The site on this DUF2690 domain-containing protein posed a mixed chemical problem. Its strands and loops set hydrophobic side chains among charged ones and exposed backbone groups, so a binder had to cover nonpolar surface while replacing the hydrogen bonds that polar groups would otherwise make with water.

Target sequence: MKKALPIIAAAVAGLLAPGVAHAETPPGCASAQQIGSTAYVKMGGQTAASVKQFAGCGTNWGYVFVWADWAAKYDLFHVTAAVTTDDGTNHGKVIGRVDQREVWSKATATIASCTRALGVVSLGEDGWSAYSSRRC

Starting nanobody (VHH): EVQLVESGGGVVQPGGSLRLSCAASGFTDDDPITYWYRQAAGIERELIARITFTGETNYVDSVKGRFTISRDNSENTMYLQMNSLRAEDTGLYYCAKFGRIGPHRLKLIWGQGTLVTVSS

Co-folded model of the target and the binder:
Amino acid sequence: MKKALPIIAAAVAGLLAPGVAHAETPPGCASAQQIGSTAYVKMGGQTAASVKQFAGCGTNWGYVFVWADWAAKYDLFHVTAAVTTDDGTNHGKVIGRVDQREVWSKATATIASCTRALGVVSLGEDGWSAYSSRRC
Amino acid sequence: EVQLVESGGGVVQPGGSLRLSCAASGFTDDDPITYWYRQAAGIERELIARITFTGETNYVDSVKGRFTISRDNSENTMYLQMNSLRAEDTGLYYCAKFGRIGPHRLKLIWGQGTLVTVSS
Repeated sequence: MKKALPIIAAAVAGLLAPGVAHAETPPGCASAQQIGSTAYVKMGGQTAASVKQFAGCGTNWGYVFVWADWAAKYDLFHVTAAVTTDDGTNHGKVIGRVDQREVWSKATATIASCTRALGVVSLGEDGWSAYSSRRC
Repeated sequence: EVQLVESGGGVVQPGGSLRLSCAASGFTDDDPITYWYRQAAGIERELIARITFTGETNYVDSVKGRFTISRDNSENTMYLQMNSLRAEDTGLYYCAKFGRIGPHRLKLIWGQGTLVTVSS
């Protein structure tokens, strides 16, 4: 007999703020929370990935999550996550393994700076990027 | 403006060695990976090796154990040490990096290539 799985879903109104309750947790900082708004890496008319910035444990993090329906169509992609300061410097850069869909940057000591998360999805000879909203 | 310049190609006998260089200029700090490709006559360019900004390397099977990619972080220069060269290694060797071509777009940027000829 299959067990019924409990559905744990908050009732979601179309007006909920970004960052309602599912823990996307960077390595080594369980208390980190998303700051600012999510951006989207667009490949033409398709969305490849979400880009989010997190803060916690005295640090910032960039986070990139490749969407399942995009990853079902495209193979041999790479993802880069970073935290970008206003001077254009990319901090804590991480590149994922081939076809890795979820990539965190390294923790960056940039809490005192205005920052965005950078996400890049690369496929063949092309790349697409997005920045999350700027937060100070 | 972004530029890649390969050098170090030449003519070598089978079993010989060459060291290729790739000098990068004009790239911004957002470039995580540098690649080596090669192209034999009549064939599409093929990726043979890559190195990340932290020094992690990957190779295709046909060059593993014979080729070593490395980089000098202080000089924006990447190297390909090629040992135990074979006739099938003959081709034009390119380095490549992603460069930003718009606010949301990147494209792989290529050098002009350096020719490696392995013949007896």

Residues are numbered sequentially along each chain, not by an antibody scheme. All structures and binding effects here were model predictions, and experiments might show something different.

At the start, the binder's CDR3 paired backbone to backbone with the target, joining His104, Leu106 and Leu108 to target Ser129, Gly127 and Glu125, respectively. Binder Arg105 and Lys107 formed salt bridges with target Asp126, while CDR1 and CDR2 lay against target Thr80, Lys93 and Ile95. This was the first working design, and it was replaced only when a variant was predicted to bind better.

## Variant 1: D30T, D31E, R100N

Under D30T, D31E and R100N, predicted affinity hardly moved, and the working design stayed as it was. Binder Asn100 lost the arginine's hydrogen bond to target Ser129, and Glu31 only grazed target Ile95. Meanwhile Thr30 settled against target Leu118, and Leu106 against target Trp128. The added packing may have offset the lost bond.

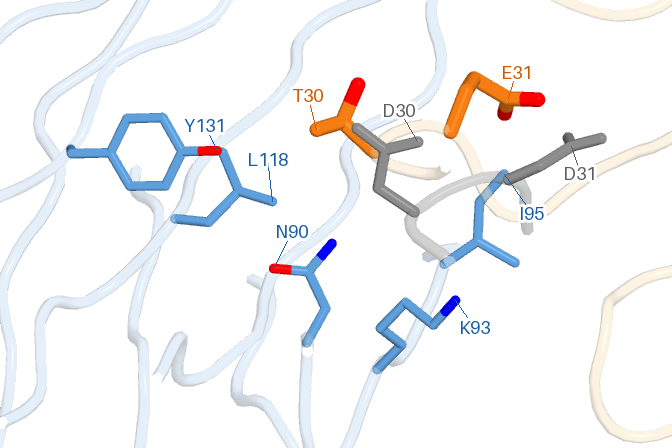
D30T and D31E near target Asn90, Ile95 and Leu118, with old side chains gray, new ones orange and target residues blue. Here and below, any dashes link polar atoms that lie close in one sampled model; the discussion ignores those that don't recur across predictions.

## Variant 2: D29M, F98N, L106K

Introducing D29M, F98N and L106K sharply lowered predicted binding. The variant could not be placed reliably on the target, so its contacts were unknown. The mutations removed the charge that had paired with target Lys93, the ring against target Ser122 and the leucine against target Val120. Any of these losses could have mattered.

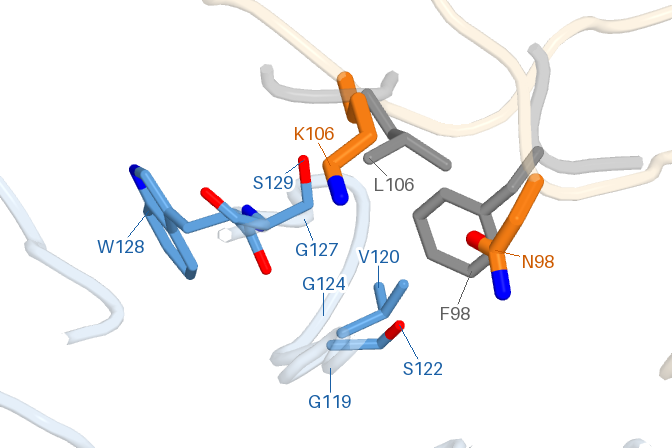
L106K and F98N laid onto the earlier design's pose, near target Val120, Ser122 and Gly127.

## Variant 3: R105F, L106I

With R105F and L106I, the modelled interaction was strongly disfavoured. Binder Phe105 still lay against target Trp128, but could make neither the arginine's salt bridge to target Asp126 nor its hydrogen bond to the target's Gly127 backbone. Ile106 kept the leucine's contacts. The lost polar bonds offered the more visible explanation, although a cost from isoleucine's different branching could not be excluded.

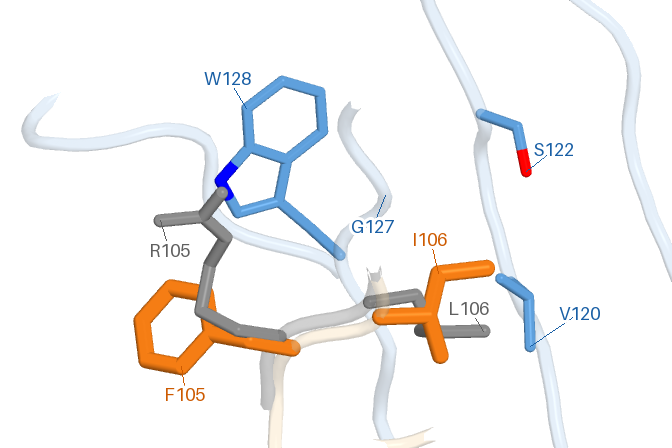
L106I and R105F beside target Val120, Gly127 and Trp128, with the old binder laid onto the new pose.

## Variant 4: F53L, F98Y, L106I

The binder carrying F53L, F98Y and L106I fell far short of the working design in computed binding. In CDR2, position 53 lost its contact with target Lys93, and Thr52 came away from target Ile95. Tyr98 stayed on target Ser122 and hydrogen-bonded to the target's Gly124 backbone, but gave up packing against target Glu125 and Asp126. Ile106 again kept the existing contacts. One new bond apparently could not repay the lost packing.

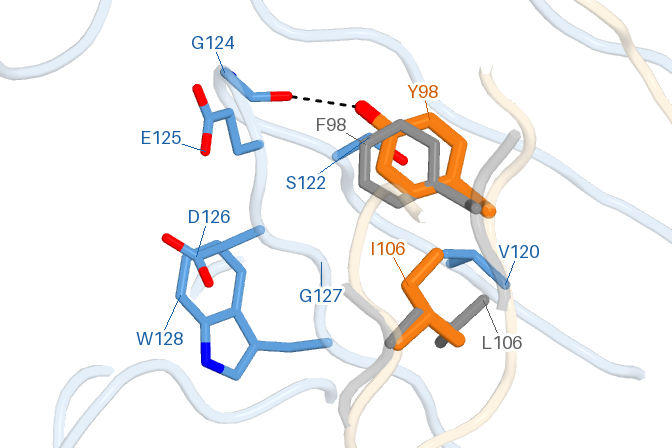
L106I and F98Y with target Val120, Ser122, Gly124, Glu125 and Asp126.

## Variant 5: P32D, T52I

P32D and T52I were predicted to improve binding, and both entered the working design. Binder Pro32 had rested on target Thr80, whereas Asp32 formed a salt bridge with target Lys93. Ile52 lost the threonine's contact with target Ile95, but Phe53 picked that residue up. Asp29 also gained a hydrogen bond to target Asn90, and Asp30 gained packing against target Leu118. Both the new charge pair and the resettling of the loops may have helped.

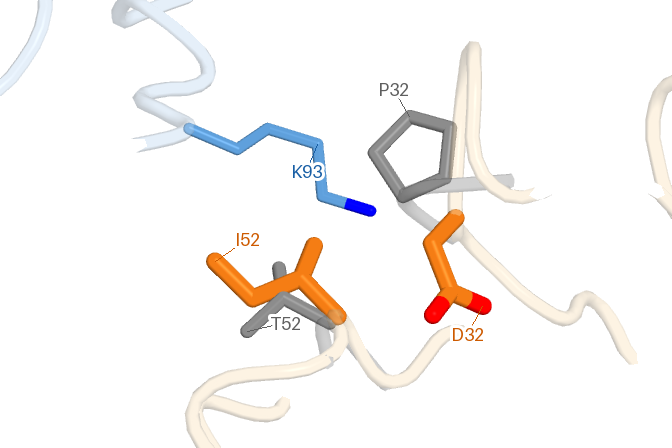
P32D and T52I with target Lys93, the old binder laid onto the new pose.

## Variant 6: D30H, F53Q, K107R

The D30H, F53Q, K107R variant looked like a worse binder in the model. Binder His30 lost the aspartate's hydrogen bond to target Asn90 and its packing against target Leu118, while Gln53 only brushed target Lys93 and Ile95. Asp29 and Asp31 lost hydrogen bonds too. Since Arg107 preserved the salt bridge to target Asp126, the loosening of CDR1 and CDR2 seemed the likelier cause.

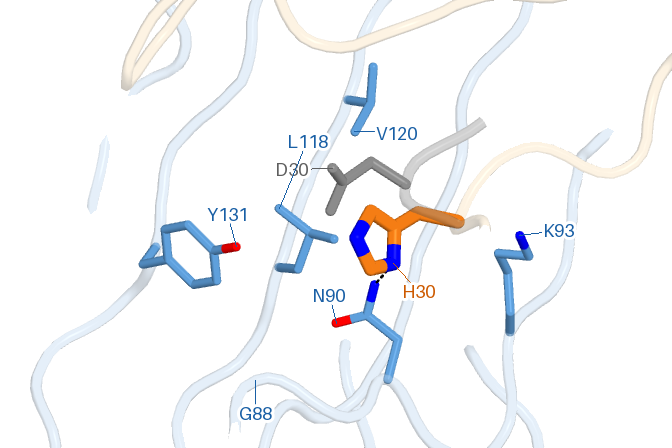
D30H among target Asn90, Lys93 and Leu118.

## Variant 7: F98N, R105K, L108V

Under F98N, R105K and L108V, predicted affinity dropped steeply. Binder Phe98 had covered target Ser122, Glu125 and Asp126, but the smaller asparagine scarcely reached the serine. Lys105 kept the salt bridge to target Asp126 without the hydrogen bond to target Gly127, in keeping with lysine having fewer donor groups than arginine. Val108 retained the leucine's contacts, while Asp31 lost its bond to target His78. Several losses probably added together.

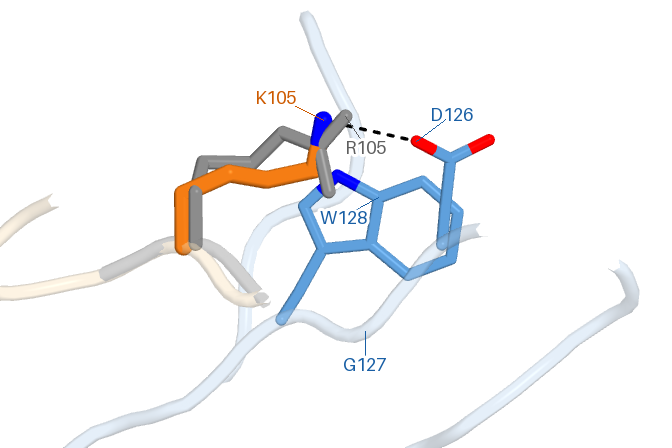
R105K beside target Asp126, Gly127 and Trp128.

## Variant 8: T34S, F53P, T57A

Introducing T34S, F53P and T57A raised predicted binding, and all three were carried forward. Binder Pro53 stayed on target Ile95 but left target Lys93, and positions 34 and 57 had no stable contact before or after. Elsewhere, Arg50 reached the target's Leu76 backbone and His78, Asp31 traded hydrogen bonds with target His78 and Ser122 for one with target Thr80, and Asp30 left target Leu118. Proline restricts the backbone, so a change in loop shape was a plausible source of the gain.

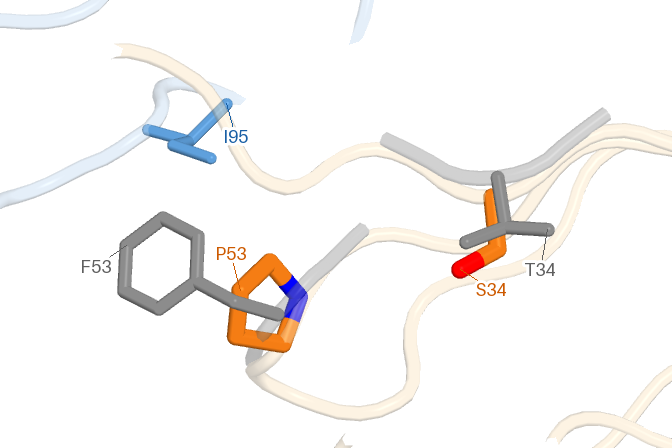
F53P and T34S with target Ile95, the old binder laid onto the new pose.

## Variant 9: D30Y, L106T, L108D

With D30Y, L106T and L108D, the computed interaction was heavily disfavoured. No trustworthy pose emerged, leaving only the old contacts as a guide. Binder Asp30 had hydrogen-bonded to target Asn90, and Leu106 had covered target Val120. Leu108 had lain against target Glu125, where an aspartate might have brought two negative charges together.

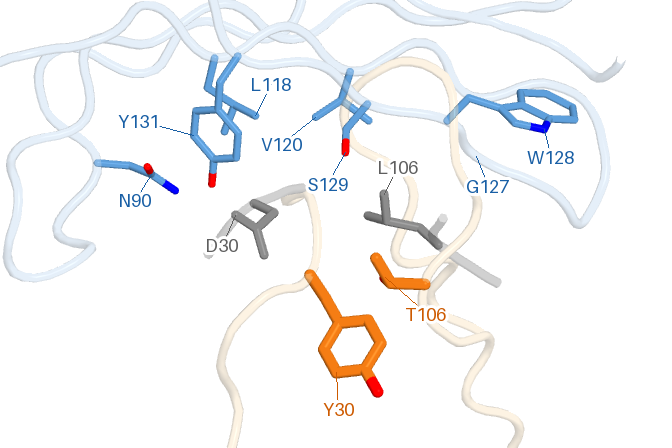
L106T and D30Y laid onto the earlier design's pose, near target Asn90, Leu118, Val120 and Gly127.

## Variant 10: I52R, F98N, L106T

The binder carrying I52R, F98N and L106T underperformed the working design in predicted binding. Its Ile52 had by now settled against target Ile95, and arginine replaced that packing with hydrogen bonds to the backbone of target Ile95 and Gly96. Asn98 only skimmed target Ser122, and Thr106 added a bond to target Gly127 but left target Val120. CDR1 contacts also shifted. The added polar bonds seemed a poor exchange for three hydrophobic side chains.

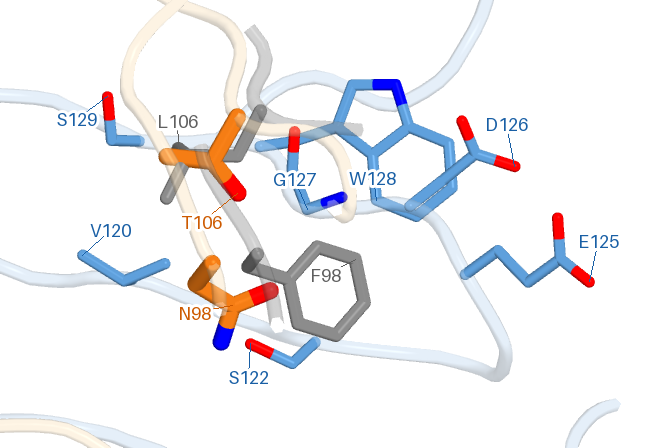
L106T and F98N with target Val120, Ser122, Glu125, Asp126 and Gly127.

## Variant 11: D32L, I33G, L106T

D32L, I33G and L106T were predicted to weaken binding greatly. Binder Leu32 gained packing against target Thr80 and a backbone hydrogen bond to target His78. However, glycine had no side chain to replace Ile33 against target His78 and Ile95, and Thr106 again left target Val120. Asp29, Asp31 and Arg50 each lost a hydrogen bond, while Tyr35 gained one. Uncovering two nonpolar patches probably outweighed the gains.

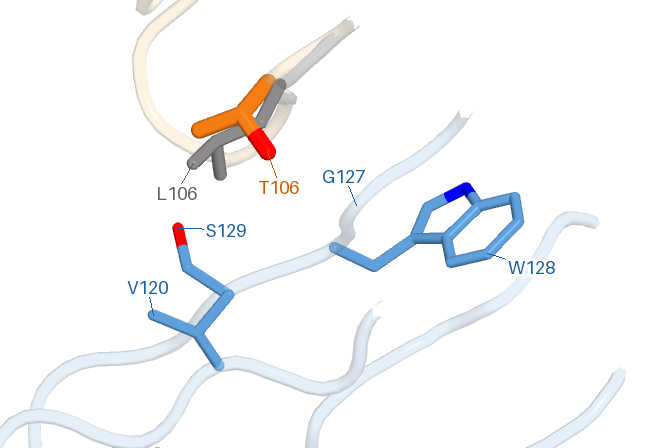
L106T beside target Val120, Gly127, Trp128 and Ser129.

## Variant 12: D32P, I52T

The D32P, I52T variant, which restored two starting residues, looked like a weaker binder in the model. Binder Pro32 lay against target Lys93 and Ile95, which Asp32 only grazed in the working design, but Thr52 lost the isoleucine's hold on target Ile95. Asp31 lost its bond to target Thr80, and Asp29 exchanged a backbone bond to target Lys93 for a salt bridge. The result supported Asp32 and Ile52 as a pair without separating their roles.

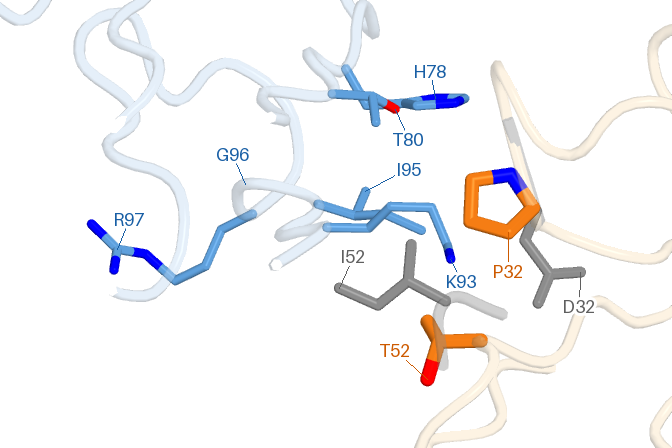
D32P and I52T near target His78, Thr80, Lys93 and Ile95.

## Variant 13: D32P, I52T, A57T

Under D32P, I52T and A57T, computed affinity fell a long way. Binder Pro32 rested on target Lys93, Thr52 hardly reached target Ile95, and CDR1 lost hydrogen bonds to target Asn90 and Thr80. Only A57T distinguished this variant from the previous one, so the larger drop suggested a preference for alanine in this background. Neither residue at 57 made a stable contact, leaving that preference unexplained.

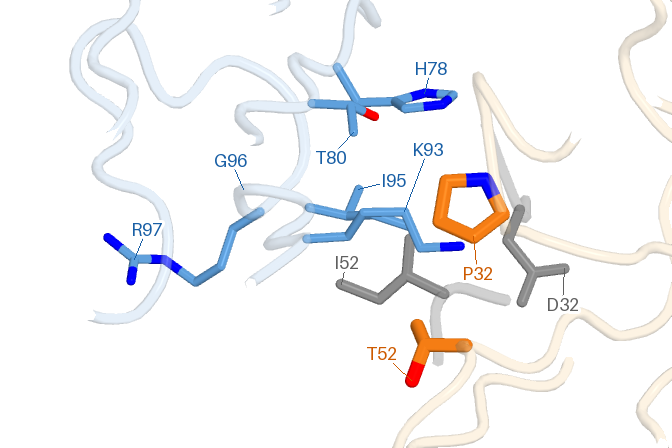
I52T and D32P with target Thr80, Lys93, Ile95 and Gly96.

## Variant 14: D32P, S34T, I52T

Introducing D32P, S34T and I52T lowered predicted binding. Binder Pro32 met target Ile95 as Thr52 withdrew from it, and Asp31 switched its hydrogen bond from target Thr80 to target His78. Position 34 had no lasting contact with either side chain. The outcome resembled that of D32P and I52T alone, suggesting that S34T mattered little here.

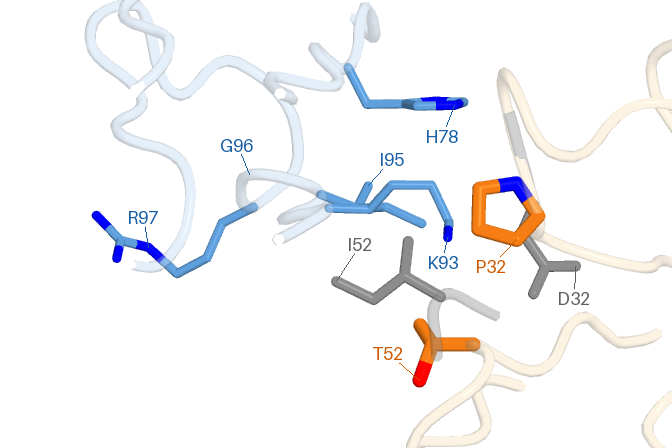
D32P and I52T beside target His78, Lys93 and Ile95.

## Variant 15: I52P, L108V

With I52P and L108V, the modelled interaction was strongly disfavoured. Binder Pro52 lost contact with target Ile95, and CDR1 gave up packing against target Asn90 and a hydrogen bond to target Thr80. Val108 kept both its backbone bond and its packing with target Glu125. A second proline beside Pro53 may have distorted CDR2, although the shorter valine could also have contributed.

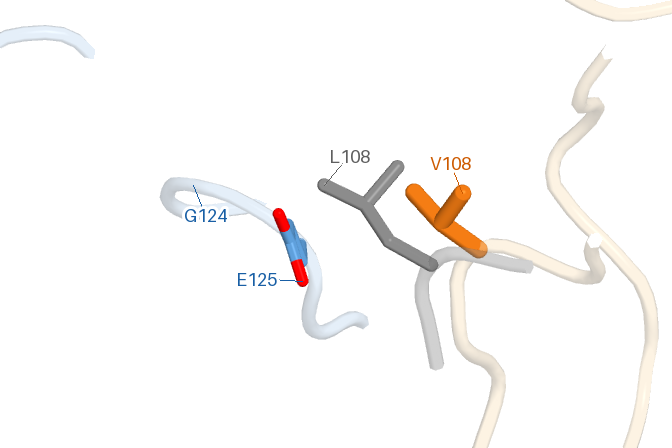
L108V next to target Gly124 and Glu125.

## Variant 16: I33L, N58Q, R105E

The binder carrying I33L, N58Q and R105E trailed the working design in predicted binding. Its Leu33 preserved packing against target His78 and Ile95, and Gln58 gained packing against target Val98. Glu105, however, lost the salt bridge to target Asp126 and only brushed target Gly127 and Trp128, while Arg50 released target Leu76 and His78. Reversing a charge next to the target's aspartate was a likely contributor.

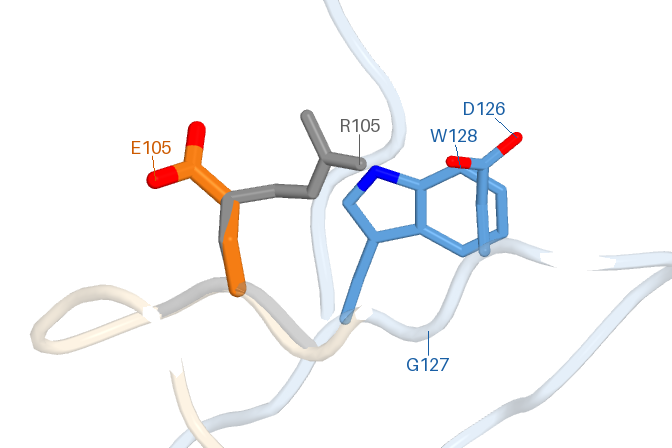
R105E beside target Asp126, Gly127 and Trp128.

## Variant 17: D31S, R50K, T54S

D31S, R50K and T54S were predicted to improve binding, and all three joined the working design. Binder Lys50 kept the arginine's bond to the target's Leu76 backbone and its packing against target His78, and added a hydrogen bond to that histidine. Ser31 gave up the bond to target Thr80, and position 54 still had no stable contact. Asp32 regained its salt bridge with target Lys93, and Arg105 added packing against target Asp126. The benefit may have been shared among these new contacts.

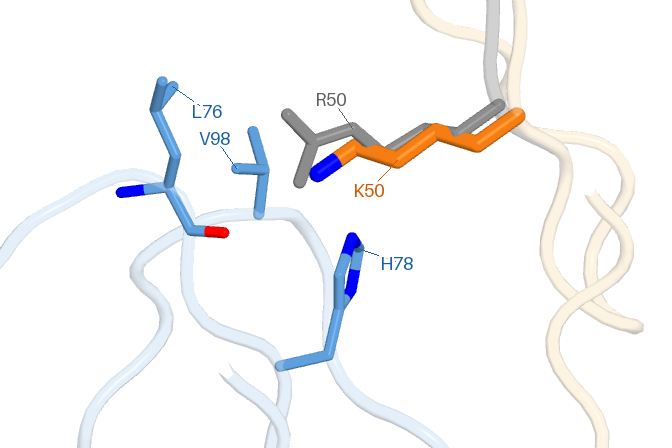
R50K with target Leu76, His78 and Val98.

## Variant 18: I52M, F98S, L106S

The I52M, F98S, L106S variant looked like a much poorer binder in the model. Binder Met52 maintained packing against target His78 and Ile95, but Ser98 made no lasting contact, and Ser106 kept only its backbone bond to target Gly127. CDR1 also lost hydrogen bonds to target Asn90 and Lys93. The serines were probably too small and polar to cover the surface that phenylalanine and leucine had buried.

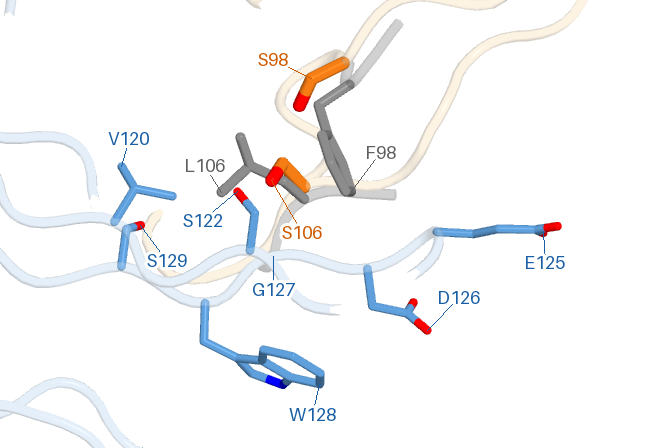
L106S and F98S with target Val120, Ser122, Glu125, Asp126 and Gly127.

## The final design and the target's preferences

The best design overall was variant 17, which carried D31S, P32D, T34S, R50K, T52I, F53P, T54S and T57A. It was predicted to bind far better than the starting nanobody, and its interface was modelled with confidence.

Final sequence: EVQLVESGGGVVQPGGSLRLSCAASGFTDDSDISYWYRQAAGIERELIAKIIPSGEANYVDSVKGRFTISRDNSENTMYLQMNSLRAEDTGLYYCAKFGRIGPHRLKLIWGQGTLVTVSS

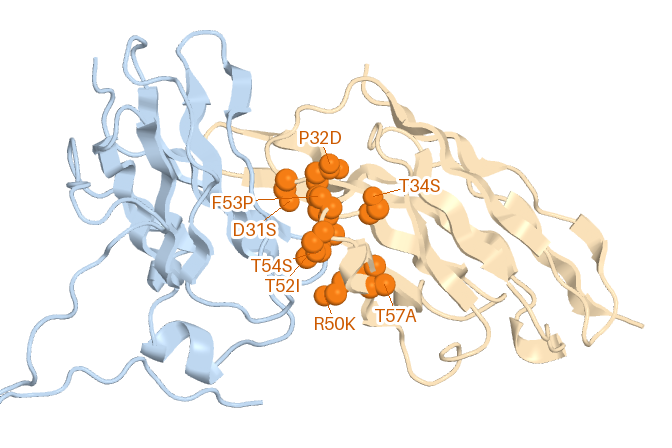
The whole final complex, with the target pale blue, the binder pale orange and side chains that differ from the start as orange spheres.

The predictions favoured keeping CDR3 paired with the backbone of target Glu125, Gly127 and Ser129. On the binder, they favoured aromatic Phe98 over target Ser122, Leu106 on target Val120, Leu108 against target Glu125, and positive Arg105 and Lys107 beside target Asp126. Every variant that altered binder position 98, 105, 106 or 108 fared worse, although each carried other mutations too.

The predicted gains came from CDR1 and CDR2. There the favoured arrangement had acidic Asp32 facing target Lys93, Asp29 and Asp30 hydrogen-bonding to target Asn90, and Lys50 bonding to target Leu76 and His78. Nonpolar Ile33, Ile52 and Pro53 gathered around target Ile95, with alanine preferred at binder position 57. The combinations to avoid were those with small or polar residues at binder positions 98 and 106, an acid at 105 or 108, or less hydrophobic cover over target Ile95.